Target: pressure-regulated protein from Gammaproteobacteria.

Target sequence, possibly a single domain: MSITKKYTFQTSAEKDSWRADIIRRASSKNTVISKTQTGFKSEAEAVQWAEKELALFLEKQSARNKRQADKRT

Starting minibinder: SDREVRRALRKVERILSRRLPRSSPNFRRVMRAARRILREAARLGFDVASAIPSSLEDVDGSPEEFANTSIRNLELILRRARRRARRRAAQ

Predicted complex (target, then binder):
């Protein structure tokens, strides 16, 4: 059970470039793309972008979770 | 089920219109993709109206990025519909 599992990323090769997707788990069976970027010259560049973006999404989620915890009873 | 597809398309249109001008190429290309994808998903028995989520509202970025990400999410809806149809056929 992981507290950071809500957001992940994936990369994939296209014909002449790479794509990166930021993925949010909407339910146990469904995922939603929160952001996508194409046109990277290499997998490494796609991963670098995805790691940076994922960190931003996780920061937003952490702030949101703190507000929900403060409302707990 | 033409009614369910029309309902789903109205939902997509409503979401897009909050972010994109109706006259923009980005609006038109997302709607074109939605019409094709949601009709096929519905033909496969998928509940397309329930699949159009607030998740499209949460997409960040420029108008072009928003459109690209919206189309990607629609493609994932169709992928799920096809996977589900394959599982049902195998039962």
């Amino acid at each position: 059970m992981s507290i950071t599992k809500k957001y992940t990323f994936q990369t994939s090769a296209e014909k002449d470039s790479w794509r990166a997707d930021i993925i949010r788990r909407a339910s146990s069976k469904n995922t939603v793309i929160s952001k996508t970027q194409t046109g990277f010259k290499s997998e490494a560049e796609a991963v670098q972008w995805a790691e940076k973006e994922l960190a931003l999404f996780l920061e937003k989620q952490s702030a949101r979770n703190k507000r929900q915890a403060d409302k707990r009873t | 089920s033409d009614r369910e597809v029309r309902r789903a398309l109205r939902k997509v249109e409503r979401i897009l219109s909050r972010r994109l001008p109706r006259s923009s190429p980005n609006f038109r290309r997302v709607m074109r993709a939605a019409r094709r994808i949601l009709r096929e998903a519905a033909r496969l028995g998928f509940d397309v109206a329930s699949a159009i989520p607030s998740s499209l509202e949460d997409v960040d970025g420029s108008p072009e990025e928003f459109a690209n990400t919206s189309i990607r999410n629609l493609e994932l809806i169709l992928r799920r519909a096809r996977r589900r149809a394959r599982r049902r056929a195998a039962q």

Every structure and binding outcome here is a computational estimate, and none has been measured.

## Mutant 1

Binder Arg72 forms a salt bridge with target Asp21 and lies against Arg19 and Ile33, while binder Asn73 hydrogen-bonds to Ile33's backbone. If we swap in R72F and N73I, does the binder hold on any differently?

Prediction: Yes, its hold weakens, so the starting design remains the incumbent. No reliable bound structure emerges. Neither hydrophobic replacement can make the original polar bonds, which may explain the loss.

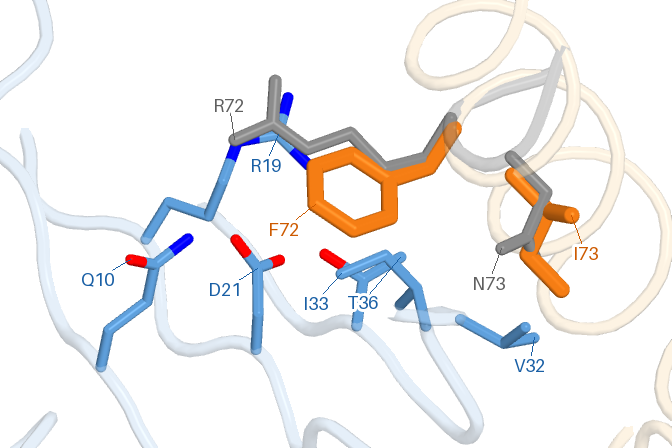
R72F and N73I overlaid on the incumbent's pose near target Arg19, Asp21 and Ile33, with old side chains gray, new ones orange and target residues blue. In every panel, a dashed line is a polar contact in that particular model; only those that persist from model to model count as bonds in the text.

## Mutant 2

Binder Thr69 rests against target Ile33 and Lys35 and hydrogen-bonds to Thr36's backbone; binder Arg80 hydrogen-bonds to target Asn30. Is it true that T69K and R80K would leave binding unaffected?

Prediction: No, binding would drop. The mutant's placement is uncertain. Lysine may be too long for threonine's niche, or a poor substitute for arginine's hydrogen-bonding group.

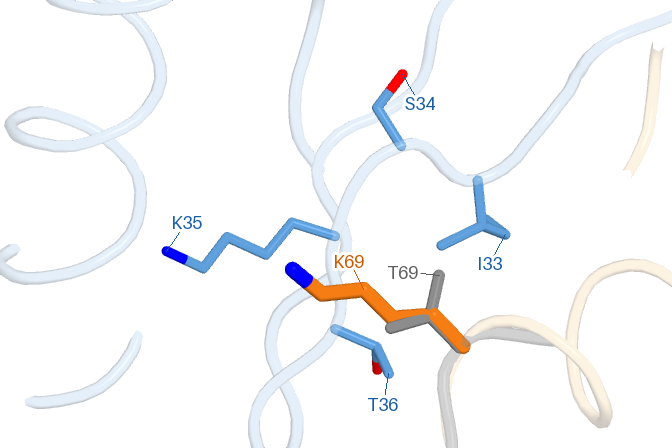
T69K overlaid on the incumbent's pose beside target Ile33, Lys35 and Thr36.

## Mutant 3

Binder Ser23, in a loop, makes no lasting target contact, while binder Ser55 and Glu65 graze target Val32 and Gln37, respectively. Is the S23G, S55M, E65Q mutant worse at binding than the incumbent?

Prediction: No, it's better, and becomes the incumbent. Binder Gln65 now hydrogen-bonds to target Gln37, and binder Arg80 gains a bond to target Thr31's backbone. Gly23 and Met55 add no contacts for the binder. The new bonds plausibly help, though no edit is tested alone.

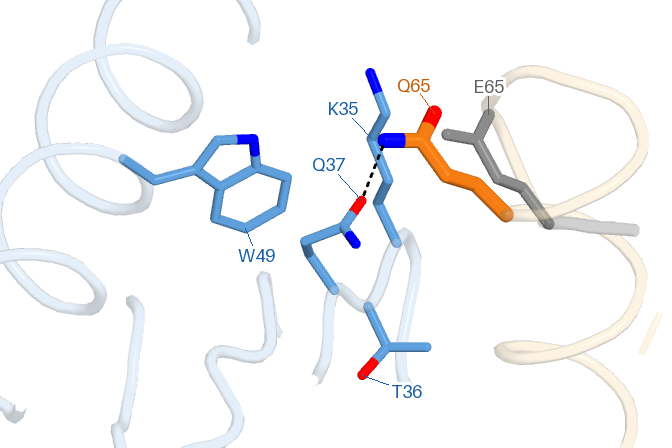
E65Q near target Gln37 and Trp49.

## Mutant 4

Binder Gln65 bonds to target Gln37, binder Asn68 skims target Thr36 and Thr38, and binder Asn73 bonds to target Ile33's backbone. True or false: Q65W, N68Q and N73A, all in helix 4, would cost some binding?

Prediction: True, much binding is lost. The binder has no dependable docked position, perhaps because tryptophan and alanine remove amides that link the helix to the target's strand.

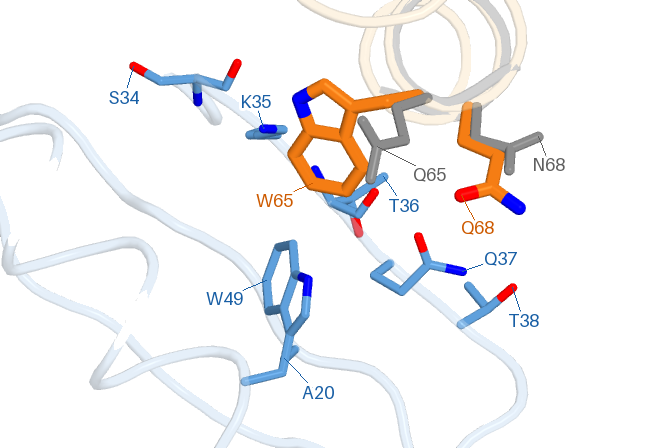
Q65W and N68Q overlaid on the incumbent's pose near target Thr36, Gln37 and Thr38.

## Mutant 5

Binder Ser54, in helix 3, brushes target Arg24 and Val32. Binder Asp60, in a loop, pairs backbones with target Ser34 and forms a salt bridge with target Lys60. Do S54G and D60E strengthen binding?

Prediction: Yes, they strengthen it, and both carry forward. Binder Gly54's backbone hydrogen-bonds to target Arg24. Binder Glu60 keeps aspartate's interactions and also lies against target Phe57. Glutamate's extra reach, a closer approach allowed by glycine, or both may account for the gain.

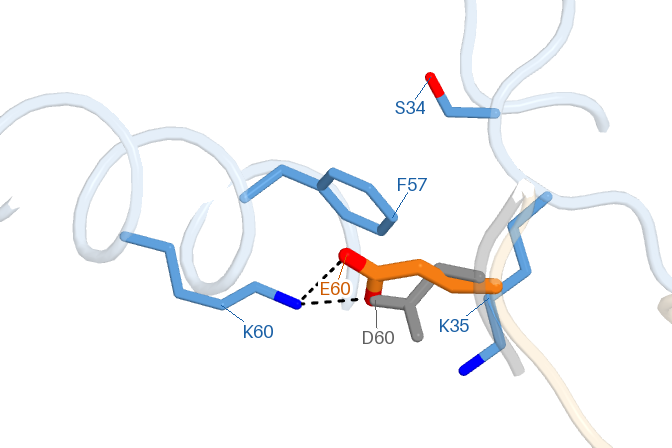
D60E beside target Ser34, Phe57 and Lys60.

## Mutant 6

Binder Gly54 bonds to target Arg24, binder Asn68 grazes target Thr36 and Thr38, and binder Thr69 bonds to Thr36's backbone. Do G54M, N68Q and T69E leave affinity intact?

Prediction: No, affinity drops sharply. The modelled complex is too uncertain to supply contacts. Methionine may crowd a close approach, or glutamate may force a charge into threonine's snug site.

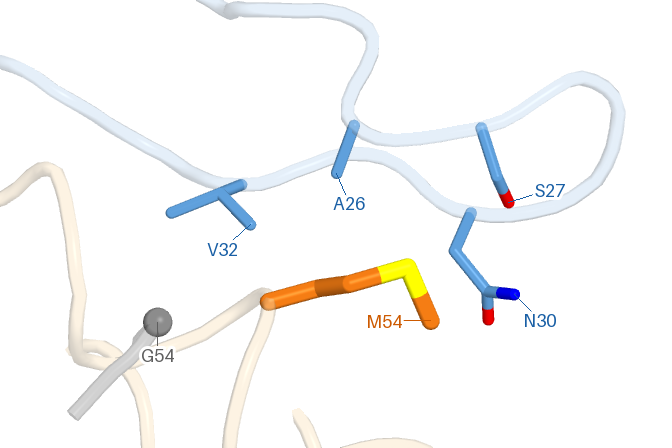
G54M near target Ala26, Ser27, Asn30 and Val32.

## Mutant 7

Binder Glu60 engages target Ser34, Phe57 and Lys60, while binder Thr69 meets target Ile33 and Thr36. If we swap in E60Y and T69L, does the binder's hold change?

Prediction: Yes, it loses much of its hold, and no clear binding arrangement appears. Tyrosine cannot form the salt bridge and leucine lacks threonine's hydroxyl; their added hydrophobic surface apparently does not compensate.

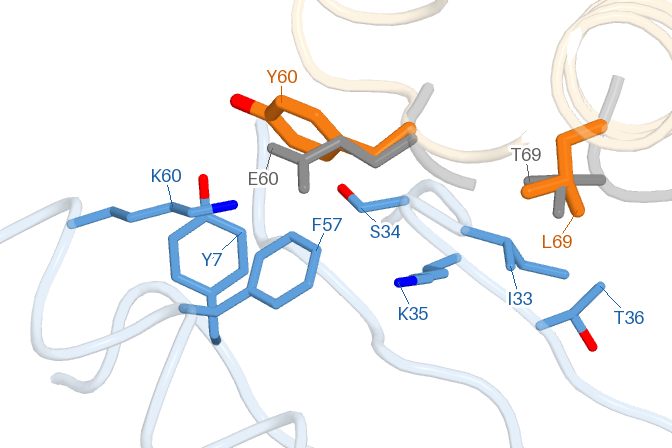
E60Y and T69L near target Ile33, Thr36, Phe57 and Lys60.

## Mutant 8

Binder Gly61, in the loop, lightly contacts target Lys35, and binder Thr69 bonds to target Thr36's backbone. Is it true that G61Q and T69Q would leave binding unaffected?

Prediction: No, binding would fall steeply. The new contacts are unresolved. Glutamine can hydrogen-bond but may be too long to stand in for threonine, and the loop may need glycine's flexibility.

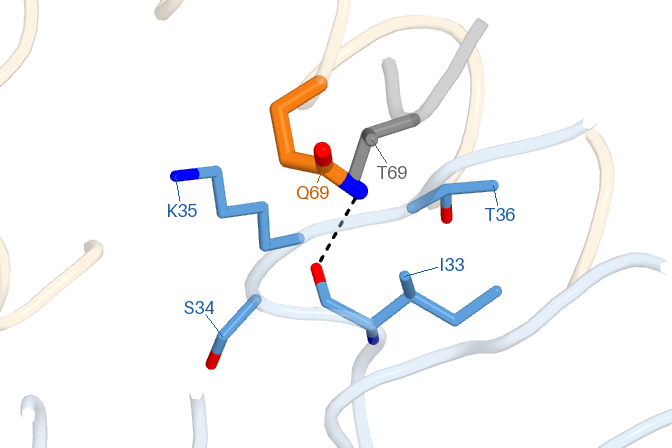
T69Q beside target Ile33, Lys35 and Thr36.

## Mutant 9

Binder Arg72 pairs with target Asp21, and binder Arg80 bonds to target Asn30 and Thr31. Is the R72K, R80A mutant worse at binding than the incumbent?

Prediction: Yes, far worse, with no trustworthy bound structure. Lysine keeps the charge but lacks arginine's broad, flat tip, and alanine's side chain cannot hydrogen-bond. Either change could be responsible.

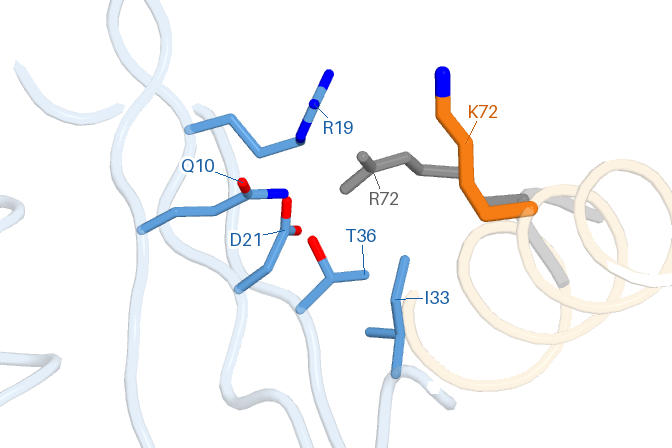
R72K near target Arg19, Asp21 and Ile33.

## Mutant 10

Binder Val59, in the loop, skims target Ile33 and Ser34. Binder Arg72 bridges to target Asp21 but sits near the target's similarly charged Arg19. True or false: V59L and R72Y would cost some binding?

Prediction: True, and the loss is large. The mutant cannot be placed reliably. Losing the salt bridge may outweigh any relief from repulsion, although the larger leucine could also interfere.

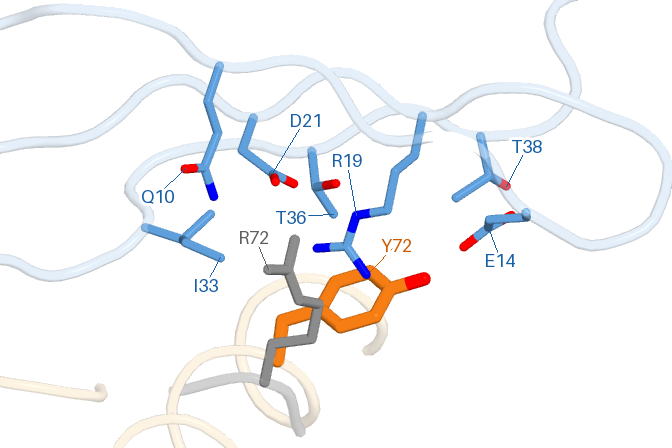
R72Y beside target Arg19, Asp21 and Ile33.

## Mutant 11

The binder's Gly54, Glu60 and Asn73 make polar links to the target's Arg24, Lys60 and Ile33 backbone, respectively. Do G54I, E60Y and N73Y strengthen binding?

Prediction: No, binding gets much weaker, and the docking is uncertain. Every replacement is bulkier, so crowding and lost polar bonds are both plausible causes.

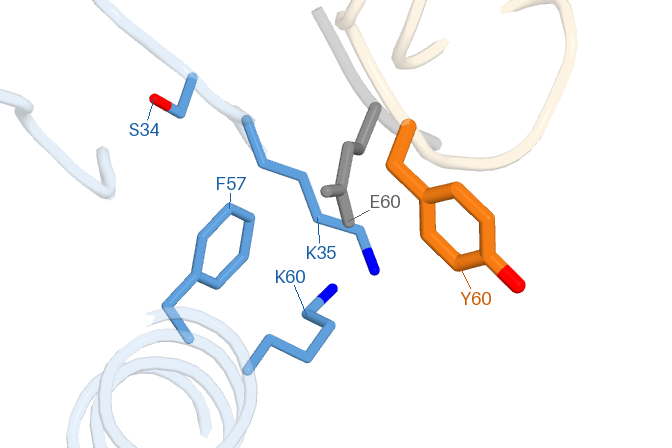
E60Y overlaid on the incumbent's pose near target Ser34, Phe57 and Lys60.

## Mutant 12

Binder Asn73 bonds to target Ile33's backbone, and binder Arg80 to target Asn30 and Thr31. Do N73I and R80H leave affinity intact?

Prediction: No, affinity drops greatly. No convincing complex forms in the model. Isoleucine has no amide to offer the strand, and histidine probably lacks arginine's reach.

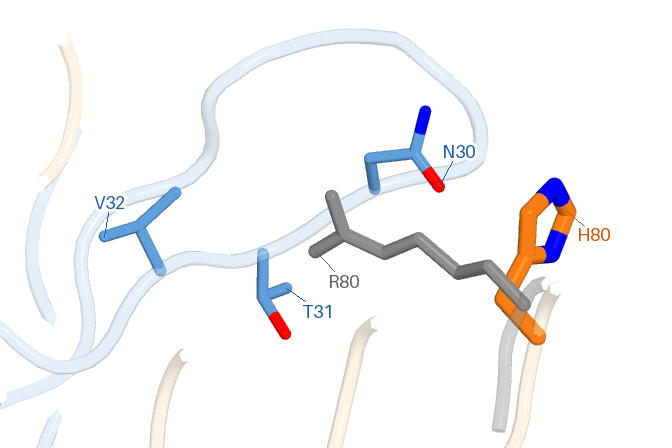
R80H overlaid on the incumbent's pose near target Asn30, Thr31 and Val32.

## Mutant 13

Binder Thr69 and Arg80 hydrogen-bond to the target backbone at Thr36 and Thr31, respectively. If we swap in T69F and R80T, does the binder hold on any differently?

Prediction: Yes, it holds on far less well, and its position is unclear. Phenylalanine may be too bulky and threonine too short to keep helix 4 fastened along the strand.

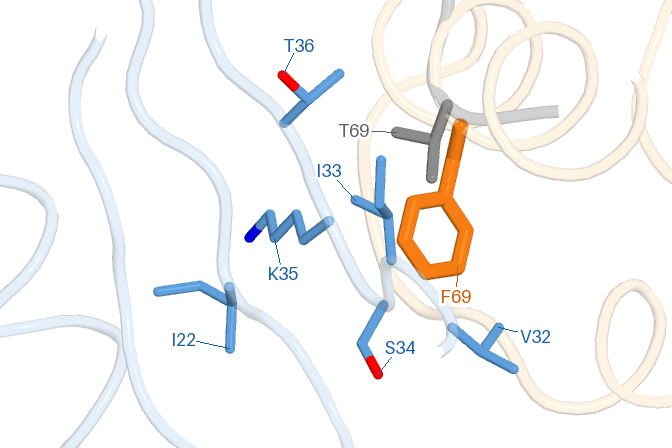
T69F overlaid on the incumbent's pose beside target Ile33, Lys35 and Thr36.

## Mutant 14

Binder Leu16, in helix 1, has no persistent target contact, and binder Asn68 grazes target Thr36 and Thr38. Is it true that L16A and N68D would leave binding unaffected?

Prediction: No, binding would rise, making this mutant the incumbent. Binder Ala16 still lacks a regular contact, and binder Asp68 only grazes the same threonines. The contacts do not explain the gain.

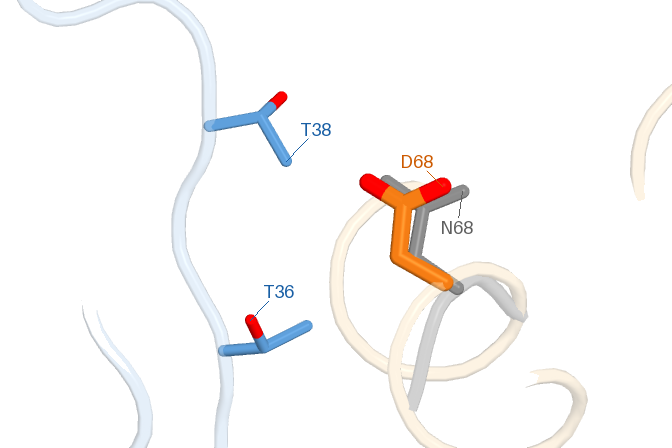
N68D beside target Thr36 and Thr38.

## Mutant 15

In this incumbent, binder Gly54 only brushes target Arg24 and Val32, binder Met55 skims target Thr31 and Val32, and binder Gln65 bonds to target Gln37. Is the G54W, M55V, Q65T mutant worse at binding?

Prediction: Yes, much worse, with no well-defined interface. Tryptophan may not fit in glycine's place, valine may unsettle helix 3, or threonine may fall short of target Gln37.

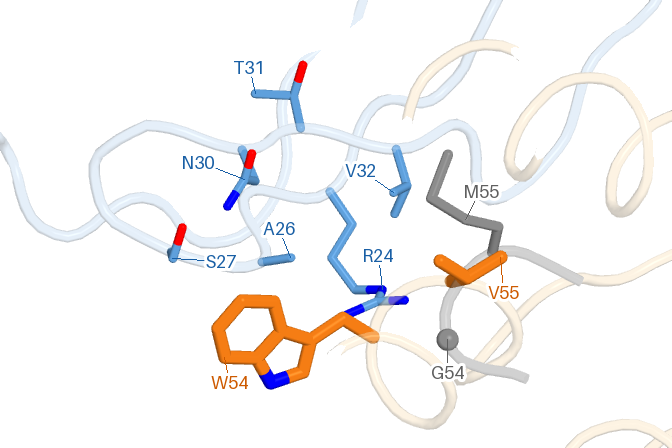
G54W and M55V near target Arg24, Thr31 and Val32.

## Mutant 16

Binder Met55 lightly contacts target Thr31 and Val32, and binder Gln65 hydrogen-bonds to target Gln37. True or false: M55T and Q65E would cost some binding?

Prediction: True, a great deal is lost, and the bound arrangement is uncertain. Glutamate only grazes target Gln37 in the starting design, which suggests the amide matters. However, binder position 55 changes in both comparisons, so methionine may matter too.

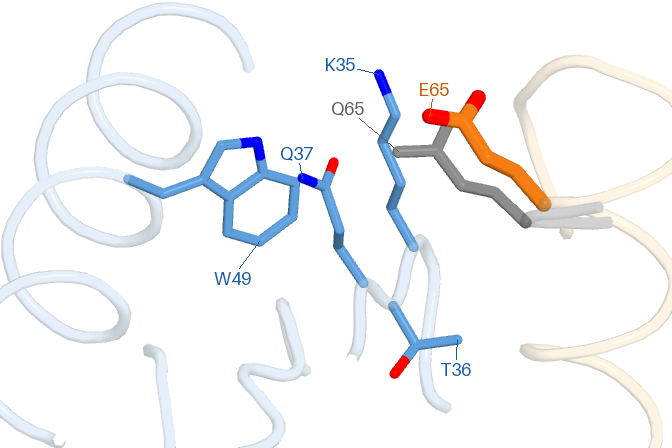
Q65E near target Gln37 and Trp49.

## Mutant 17

Binder Glu60 engages target Ser34, Phe57 and Lys60, binder Leu76 leans on target Ile33, and binder Arg83 hydrogen-bonds to target Asn30. Do E60D, L76E and R83E leave affinity intact?

Prediction: No, affinity falls sharply, and the incumbent stays. Binder Asp60 keeps the contacts with target Ser34 and Phe57 but lacks the salt bridge, while binder Glu76 and Glu83 lose steady contact with the target. Aspartate does form that bridge in an earlier incumbent, so the helix 4 edits may bear much of the blame.

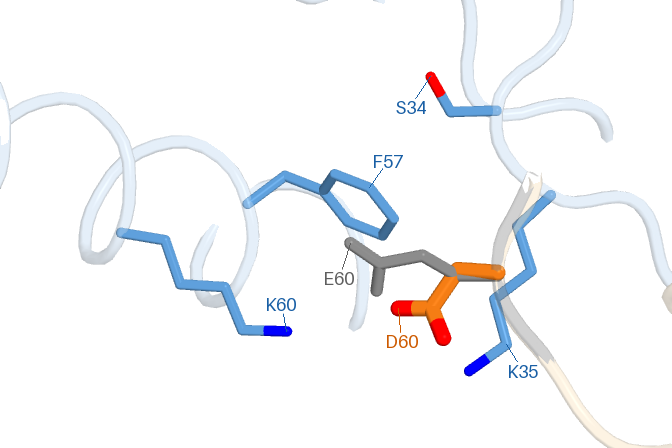
E60D beside target Ser34, Phe57 and Lys60.

## Which design comes out best?

Mutant 14 does, carrying L16A, S23G, S54G, S55M, D60E, E65Q and N68D. It is predicted to bind far better than the starting design, and its interface is modelled with confidence.

Final sequence: SDREVRRALRKVERIASRRLPRGSPNFRRVMRAARRILREAARLGFDVASAIPGMLEDVEGSPEQFADTSIRNLELILRRARRRARRRAAQ

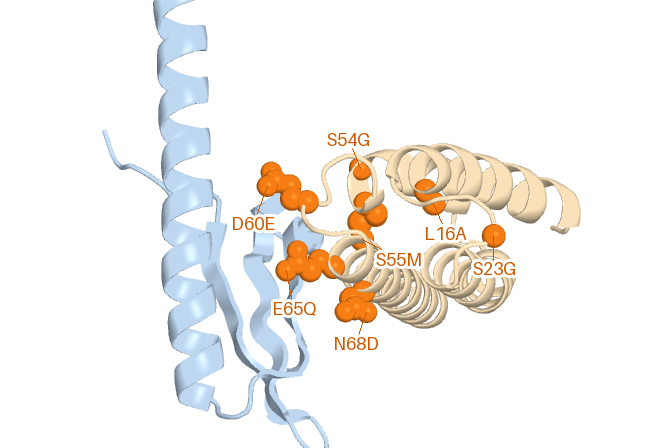
The final complex, with the target pale blue, the binder pale orange and side chains that differ from the start as orange spheres.

## What does this target want from a binder?

The predictions favor a helix laid along the target strand from Asn30 to Gln37, with polar side chains that bond to its backbone. On the binder, these are the short Thr69 and Asn73 and the long Arg80, reaching target Thr36, Ile33 and Thr31, respectively. Target Ile33 is the hydrophobic center, covered by binder Thr69, Arg72, Asn73 and the nonpolar Leu76. At the strand's ends, binder Gln65 offers an amide to target Gln37, and binder Arg80 and Arg83 bond to target Asn30.

They also favor matched charges: binder Arg72 with target Asp21, binder Asp58 with target Arg24, and binder Glu60 with target Lys60. That glutamate also rests on target Phe57 and pairs backbones with target Ser34.

Because every mutant combines edits, advice on single positions is an inference. The predictions argue against bulk at binder position 54, tyrosine at 60 and acidic residues at 76 and 83. Every mutant that replaces binder Thr69, Arg72, Asn73 or Arg80 is predicted to bind worse, while the predicted gains come from keeping that core and editing around it.